# Mutating a helical minibinder against an ESAT-6-like protein

A largely helical protein poses an awkward chemical problem: its nonpolar side chains lie along extended ridges, interspersed with charged and polar groups. A binder must cover the former without stranding the latter away from water. The target here was an ESAT-6-like protein from an unclassified Sarcina, possibly represented by a single domain, and the binder was an 83-residue minibinder. All structures and binding outcomes below came from computation, and none was measured.

Target sequence: MKTAGQISMNYREAIQQARDLDTLADKVRSTANDKVEQSMQVLSSGWKGNNASEFLRKYGQLKQQILDSAKELNAIADDIRRTAKIVYDAEMAALRIAQTRKA

Starting binder sequence: MSSSEDSEESSDPSADAEAARAQMRLIEEIYKELKEIAKPVLRRLPKAPRVHSPSHDTPDEESPSDRAQNIIRALRRIIRRFL

In the starting model, the binder's first helix ran from target Trp47 to target Gln17. A long loop led to a second helix, which extended from target Ile80 to target Lys58. Each round mutated the best design so far, called the reference, and was compared with it. All mutations were in the binder.

## Round 1: Leu45Lys

Leu45Lys was strongly disfavored by the calculation. Binder Leu45, just past the first helix, had rested against target Leu21, and with lysine there the complex could not be modelled reliably. A charged amine is a poor partner for leucine, so the likely cost was the disruption of a nonpolar patch. The starting design remained the reference.

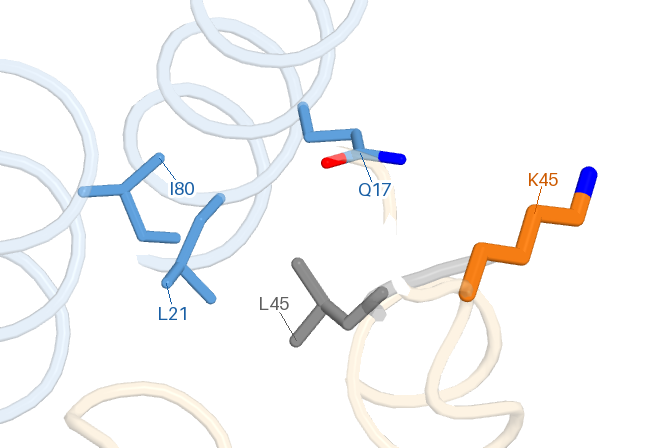
Leu45Lys laid onto the earlier pose near target Gln17, Leu21 and Ile80, with the old side chain gray, the new one orange and target residues blue. Dashes in these pictures mark polar contacts in a single prediction; a bond that most other predictions lack is treated as absent in the text.

## Round 2: Ser63Arg

Computed binding went down with Ser63Arg, and the mutation was dropped. Neither side chain at this loop position held a contact with the target. Elsewhere, binder Val41 left target Leu21, and binder Arg44 lost its backbone hydrogen bond to target Gln17. The effect therefore appeared indirect, perhaps arising from a change at the entrance to the second helix.

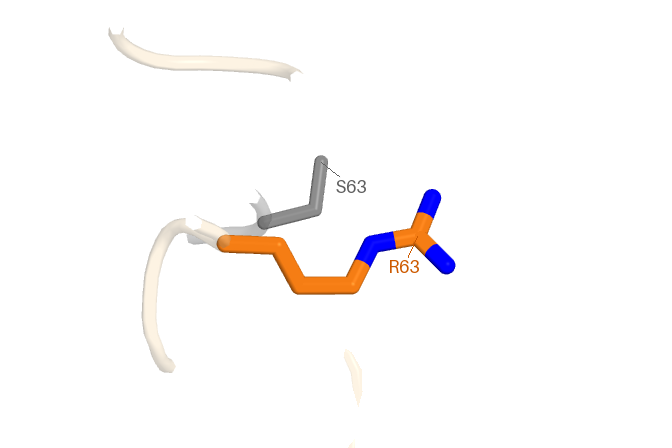
Ser63Arg, with no target residue close enough to be drawn.

## Round 3: Arg44Tyr, Pro46Phe and Leu75Phe

The calculation heavily disfavored Arg44Tyr, Pro46Phe and Leu75Phe together, and the set was discarded. No dependable bound arrangement emerged. Binder Arg44 had formed a salt bridge with target Asp20 and a backbone hydrogen bond to target Gln17. Binder Pro46 had also met that glutamine, while binder Leu75, in the second helix, lay against target Ile66 and Ser69. Lost charge pairing or crowding by the aromatic rings could have been responsible, but no single mutation could be blamed.

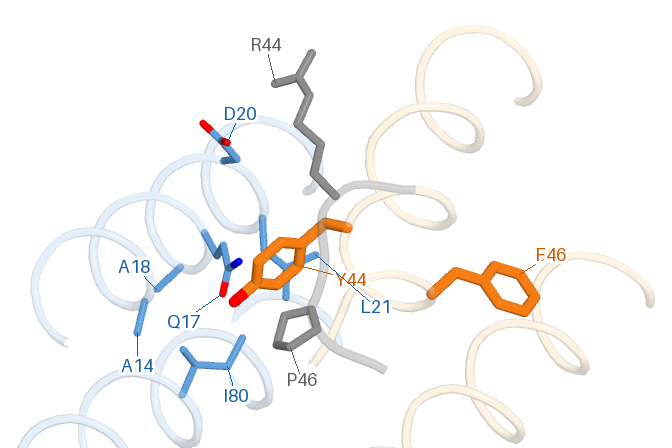
Arg44Tyr and Pro46Phe laid onto the earlier pose near target Ala14, Gln17, Ala18, Asp20, Leu21 and Ile80.

## Round 4: Ile27Phe

With Ile27Phe, computed binding went down sharply, so isoleucine stayed. Binder Ile27, in the first helix, had leaned on target Tyr59, whereas phenylalanine found no lasting partner. Binder Ala19 also lost target Trp47, and binder Gln23 lost target Phe55. The rigid ring probably fitted poorly where a branched aliphatic group had sat, loosening the neighboring helical turns.

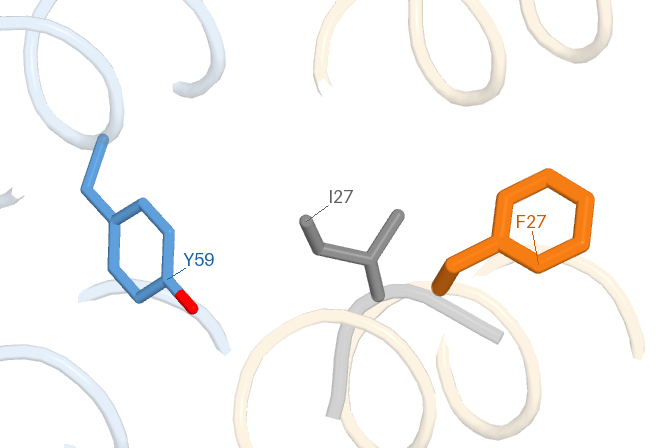
Ile27Phe beside target Tyr59.

## Round 5: Ala19Met

Ala19Met was favored by the calculation and became the new reference. Alanine, early in the first helix, had reached only target Trp47. Methionine kept that contact and extended to target Leu43, suggesting that its long, flexible side chain covered nonpolar surface beyond the reach of a methyl group. Binder Glu33 lost its close packing with target Lys35 but retained the salt bridge.

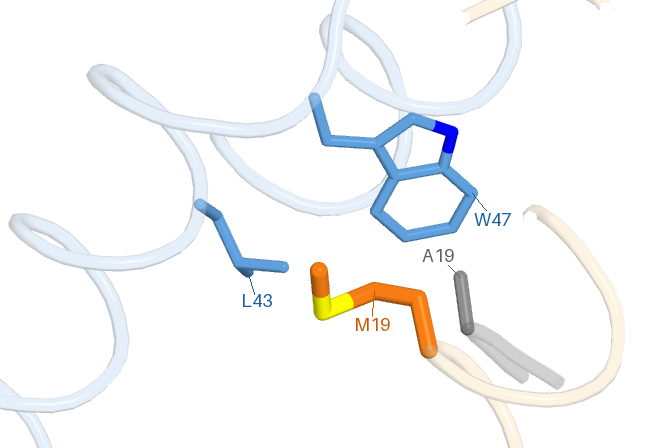
Ala19Met beside target Leu43 and Trp47.

## Round 6: Asp60Arg

Asp60Arg left computed binding essentially unchanged and was not adopted in this round. Neither aspartate nor arginine engaged the target from this position in the long loop. The indifference to a charge reversal was consistent with a side chain exposed to solvent.

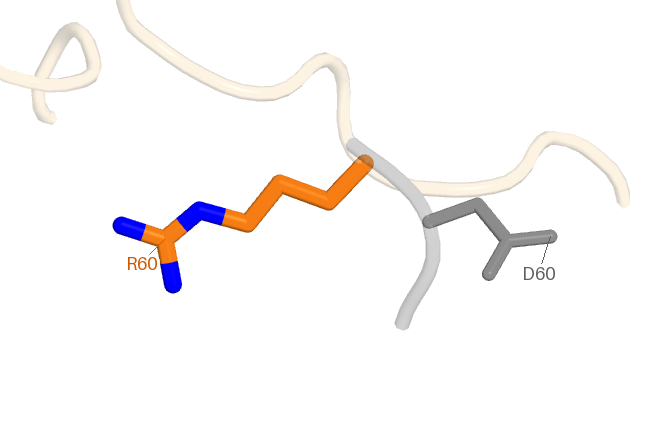
Asp60Arg, with the old binder laid onto the new pose and no target residue close enough to be drawn.

## Round 7: Leu45Met, Pro46Leu and His56Gly

Computed binding went down steeply when Leu45Met, Pro46Leu and His56Gly were combined, and the reference stood. Binder Met45 kept target Leu21 and added Gln17, but binder Leu46 lost the contact that proline had made with that glutamine. Loop position 56 stayed clear of the target. Binder Ile37 and Val41 parted from target Leu24 and Leu21, respectively, and binder Ile30 moved from target Thr31 to Val36. Removing a proline and adding a glycine may have slackened the loop, although the individual effects were unresolved.

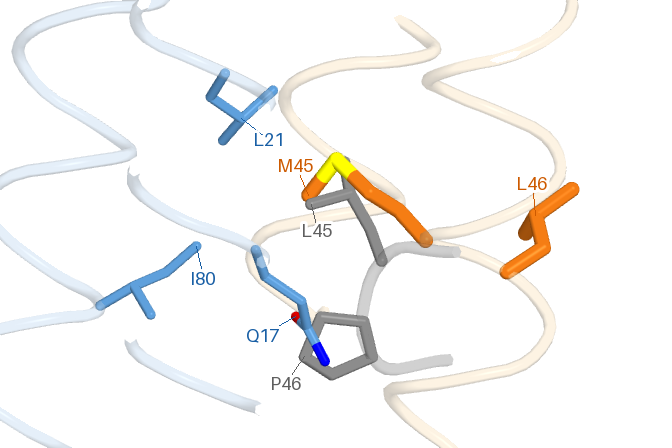
Leu45Met and Pro46Leu near target Gln17, Leu21 and Ile80.

## Round 8: Leu26Met, Arg50Glu and Ile71Leu

Leu26Met, Arg50Glu and Ile71Leu were strongly disfavored as a group and were not kept. In the first helix, binder Met26 retained target Ser39 but lost Lys35. In the loop, binder Glu50 gave up arginine's faint contact with target Thr83. In the second helix, binder Leu71 held target Ser69, Glu72 and Leu73 but not Ile76. The binder also settled differently, with its Met19 separated from target Leu43. That displacement may have mattered more than any one local loss.

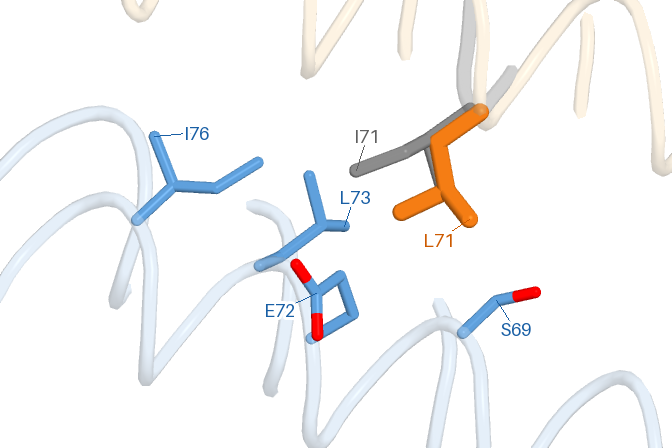
Ile71Leu among target Ser69, Glu72, Leu73 and Ile76.

## Round 9: Leu34Phe, Ile37Val and Leu42Ala

The combination of Leu34Phe, Ile37Val and Leu42Ala sent computed binding far down and was rejected. Within the first helix, binder Phe34 pressed against target Val28, which leucine had only grazed. Binder Val37 preserved the contacts with target Leu24 and Lys27, and position 42 remained off the interface. Binder Ala68 and Ile72 even gained nonpolar partners on the target. The contacts did not explain the decline, though disturbed packing inside the binder was one possibility.

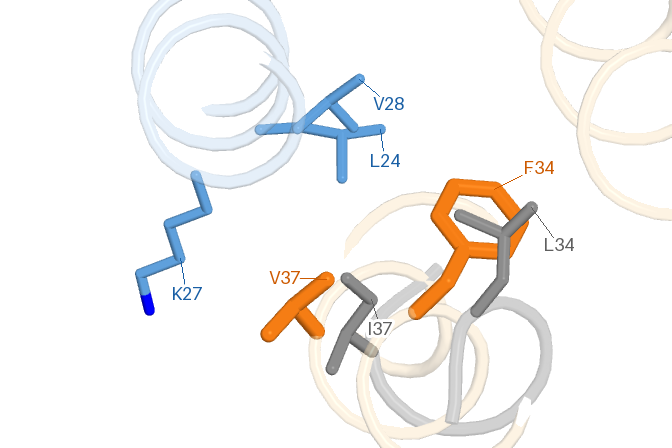
Ile37Val and Leu34Phe near target Leu24, Lys27 and Val28.

## Round 10: Ile72Leu

The calculation disfavored Ile72Leu, leaving the reference in place. Binder Ile72, in the second helix, had brushed target Leu73, and leucine lost that slight contact. New contacts from binder Ile27 to target Leu62 and from binder Leu34 to target Thr31 evidently did not compensate. Because the two isomers differ mainly in branching, the result suggested sensitivity to shape at this position.

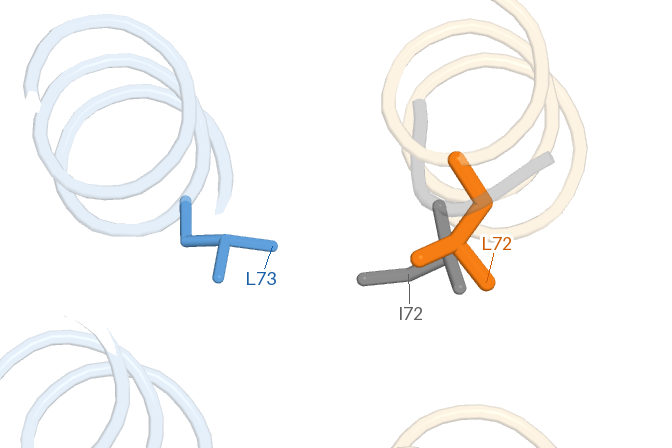
Ile72Leu beside target Leu73.

## Round 11: Glu33Arg

Glu33Arg brought a large fall in computed binding, and glutamate was retained. Binder Glu33, in the first helix, had formed a salt bridge with target Lys35, whereas arginine merely skimmed that lysine and target Thr31. Binder Met19 also lost target Leu43, and binder Ile30 again traded target Thr31 for Val36. Replacing an attractive charge pair with two positive groups was the most plausible cause.

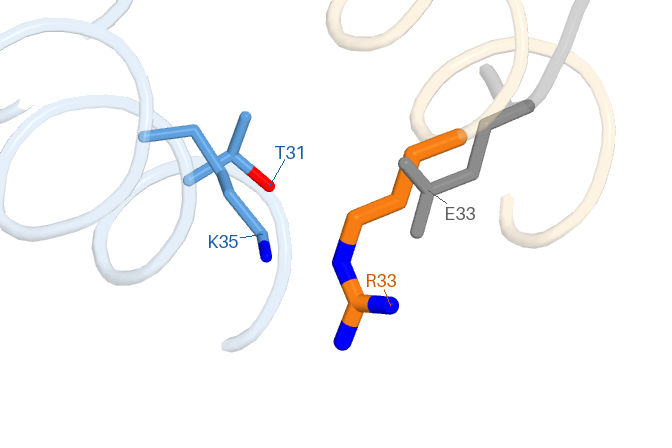
Glu33Arg near target Thr31 and Lys35.

## Round 12: Asp6Lys, Ser10Gly and Pro64Val

Asp6Lys, Ser10Gly and Pro64Val were neither favored nor disfavored overall, so the reference did not change. In the binder's N-terminal tail, position 6 stayed away from the target, and Gly10 lost serine's marginal contact with target Lys48. At the start of the second helix, binder Val64 kept target Ile80 and added Ile76. A salt bridge also appeared between binder Glu29 and target Lys35. These gains were either unimportant or offset by other effects.

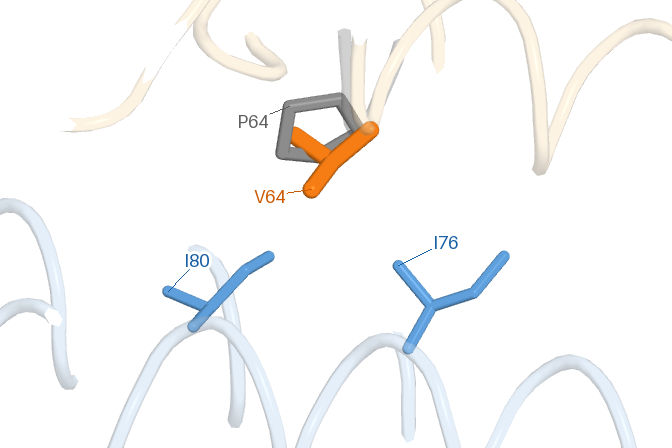
Pro64Val beside target Ile76 and Ile80.

## Round 13: Phe82Asp

Computed binding went down greatly with Phe82Asp, which was discarded. Binder Phe82, at the end of the second helix, had nestled among target Lys58, Tyr59 and Leu62. Aspartate held none of them and formed no salt bridge with the lysine. The binder was displaced, and its Met19 lost target Leu43. The ring had apparently anchored this end by covering nonpolar surface, a role that a small carboxylate could not fill.

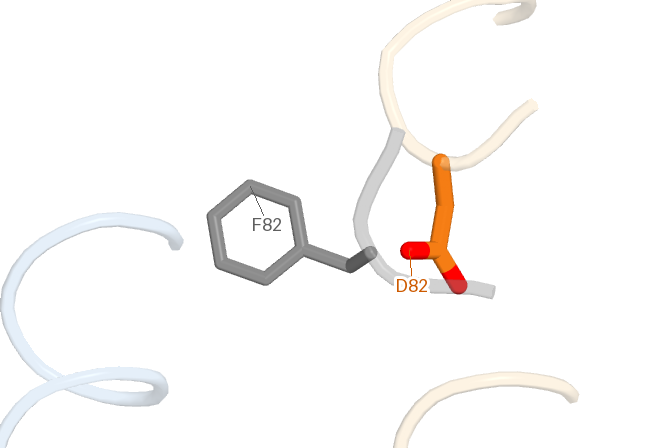
Phe82Asp, with the old binder laid onto the new pose and no target residue close enough to be drawn.

## Round 14: Ala38Ile

Ala38Ile was disfavored by the calculation and was not carried forward. Both side chains met target Leu24 from the first helix, so the added bulk brought no new partner at this position. Binder Ile27 and Leu34 gained contacts, but binder Ile30 lost target Thr31 and binder Val41 lost target Asp20. This redistribution suggested that isoleucine crowded a close approach that suited alanine.

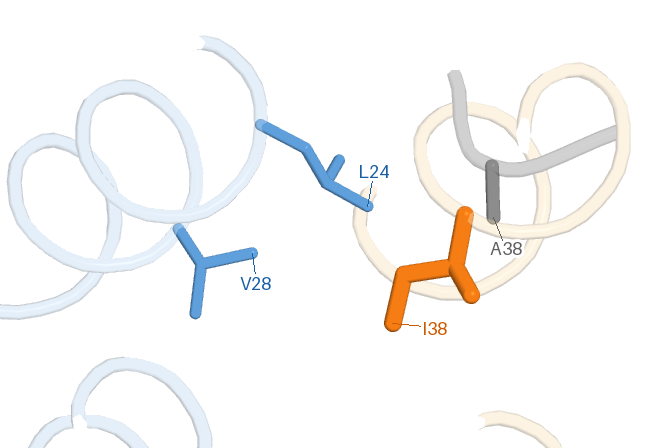
Ala38Ile near target Leu24 and Val28.

## Round 15: Ser10Gly, Asp60Arg and Ile71Val

Computed binding went up with Ser10Gly, Asp60Arg and Ile71Val, and this design, which retained Ala19Met, became the reference. Binder Gly10 grazed target Lys48 much as serine had, and binder Arg60 remained off the interface. Binder Val71 kept target Ser69, Glu72 and Leu73 while releasing Ile76.

The contacts offered no clear reason for the gain. Asp60Arg had been neutral alone and Ser10Gly had been part of a neutral set, so a better fit of the smaller valine was plausible. However, Ile71Val was never isolated and could not be given the credit.

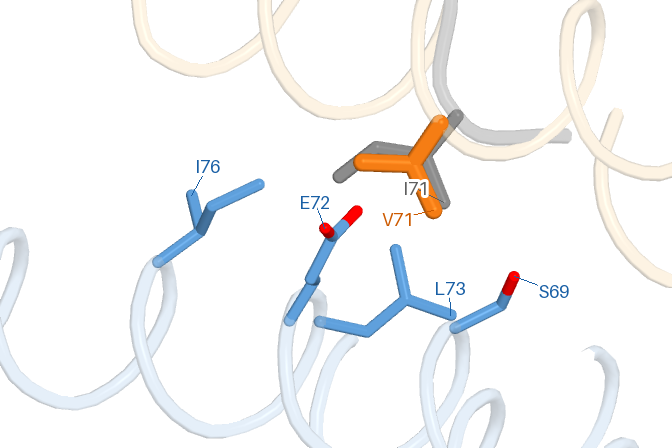
Ile71Val among target Ser69, Glu72, Leu73 and Ile76.

## Round 16: Ala20Gly, Gln23Gly and Ala68Thr

Together, Ala20Gly, Gln23Gly and Ala68Thr lowered computed binding, and none was kept. Binder position 20 stayed in light contact with target Trp47 and Phe55. Binder Gln23 had lain against target Leu43, Phe55 and Tyr59 and hydrogen-bonded to the tyrosine, but glycine preserved only a backbone hydrogen bond. Binder Thr68 lost alanine's slight contacts with target Leu21, Leu73 and Ile76, and the binder changed position. Lost packing and the weak helix propensity of glycine could both have contributed.

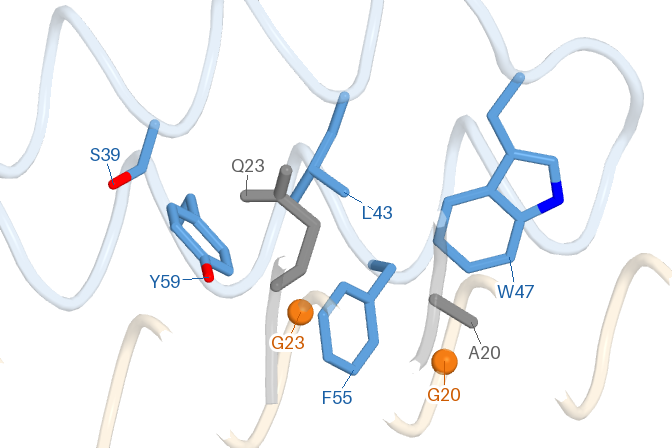
Gln23Gly and Ala20Gly near target Ser39, Leu43, Trp47, Phe55 and Tyr59.

## Round 17: Gln23Gly

On its own, Gln23Gly was disfavored, and the reference was unchanged. The backbone hydrogen bond with target Tyr59 survived, but the other hydrogen bond disappeared, as did the packing against target Leu43, Phe55 and Tyr59. Binder Leu26 also lost target Lys35. Glutamine seemed to serve two purposes in the first helix, covering nonpolar surface with its methylene groups while offering a polar tip to the tyrosine.

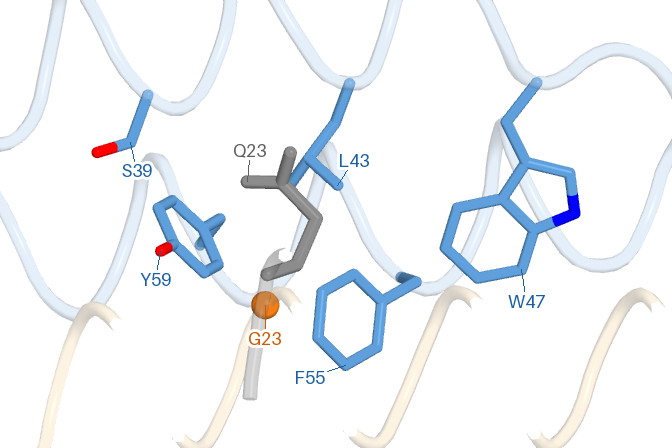
Gln23Gly near target Ser39, Leu43, Trp47, Phe55 and Tyr59.

## Round 18: Gln23Leu, Leu26Arg and Leu34Ala

The calculation strongly disfavored Gln23Leu, Leu26Arg and Leu34Ala in combination, and all were dropped. Binder Leu23 covered the same target residues as glutamine but made no hydrogen bond to target Tyr59. Binder Arg26 exchanged leucine's contact with target Lys35 for a hydrogen bond to target Ser39. Binder Ala34 made only glancing contact with target Leu24 and Val28. The missing polar bonds, a positive charge near the lysine and reduced nonpolar bulk in the first helix were all possible causes that could not be separated.

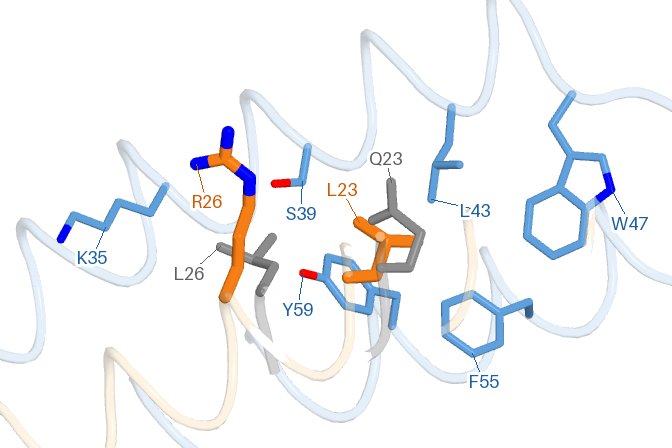
Gln23Leu and Leu26Arg near target Lys35, Ser39, Leu43, Trp47, Phe55 and Tyr59.

## Round 19: Ala68Thr

Ala68Thr alone drove computed binding sharply down and was rejected. Binder Ala68, in the second helix, had sat at the fringe of target Leu21, Leu73 and Ile76, and threonine engaged none of them. The binder moved, and its Gln23, Leu26 and Ile30 lost packing with target Tyr59, Lys35 and Thr31, respectively. A branched, hydroxyl-bearing side chain was probably ill suited to this tight, nonpolar space. The contacts did not show why the penalty was milder in round 16, where the same mutation had accompanied two glycines.

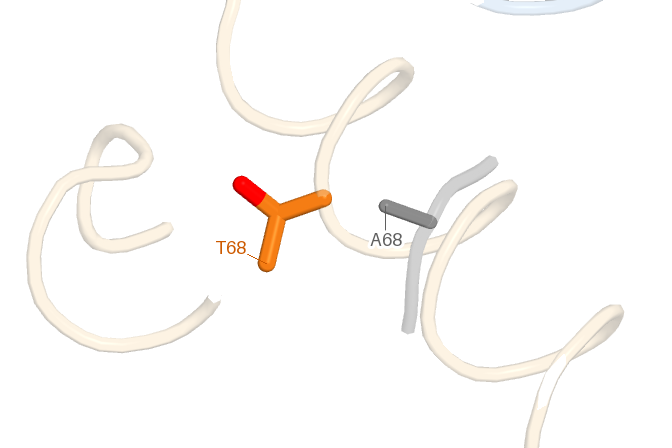
Ala68Thr, with the old binder laid onto the new pose and no target residue close enough to be drawn.

## The resulting design and what the target wants

The best design came from round 15 and carried Ser10Gly, Ala19Met, Asp60Arg and Ile71Val. Its computed binding was far above that of the starting design, and its interface was predicted with confidence.

Final binder sequence: MSSSEDSEEGSDPSADAEMARAQMRLIEEIYKELKEIAKPVLRRLPKAPRVHSPSHDTPREESPSDRAQNVIRALRRIIRRFL

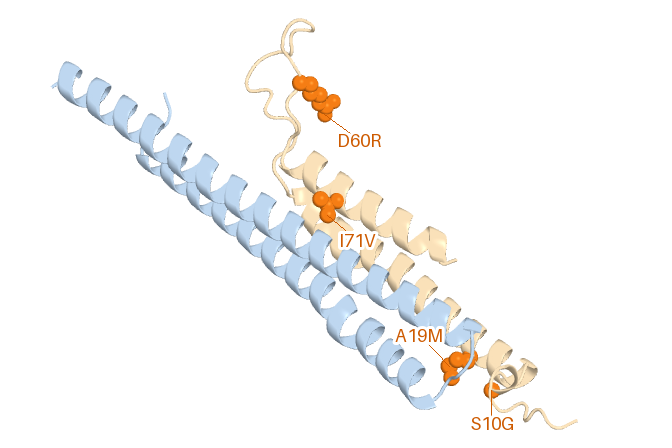
The whole final complex, with the target pale blue, the binder pale orange and the side chains that differ from the start shown as orange spheres.

The predictions favored nonpolar side chains matched in shape to each patch. Around the target's Leu43, Trp47, Phe55, Tyr59 and Leu62, these were a long, flexible methionine at binder position 19, a branched isoleucine at 27 and an aromatic ring at 82. Toward the other end, binder Leu45 suited target Leu21, while small alanines were preferred at 38 and 68. Binder Ile37, Val41, Val71 and Leu75 completed the modelled nonpolar face, although none was varied alone.

Among polar groups, the predictions favored an acid at binder position 33, opposite target Lys35, and glutamine at 23, beside target Tyr59. The model also paired binder Arg44 with target Asp20, binder Arg67 with target Asp79, and binder Asp16 with target Trp47 and Asn51, but their separate contributions were not tested.

The calculations argued against charges on the nonpolar anchors, a positive group facing target Lys35, and extra bulk at binder positions 27, 38 and 68. Even residues with little or no direct contact, such as binder Ser63 and Ile72, were not always free to change. Extra contacts alone were a poor guide, and the predictions favored side chains that fitted their own patch while leaving the rest of the interface seated.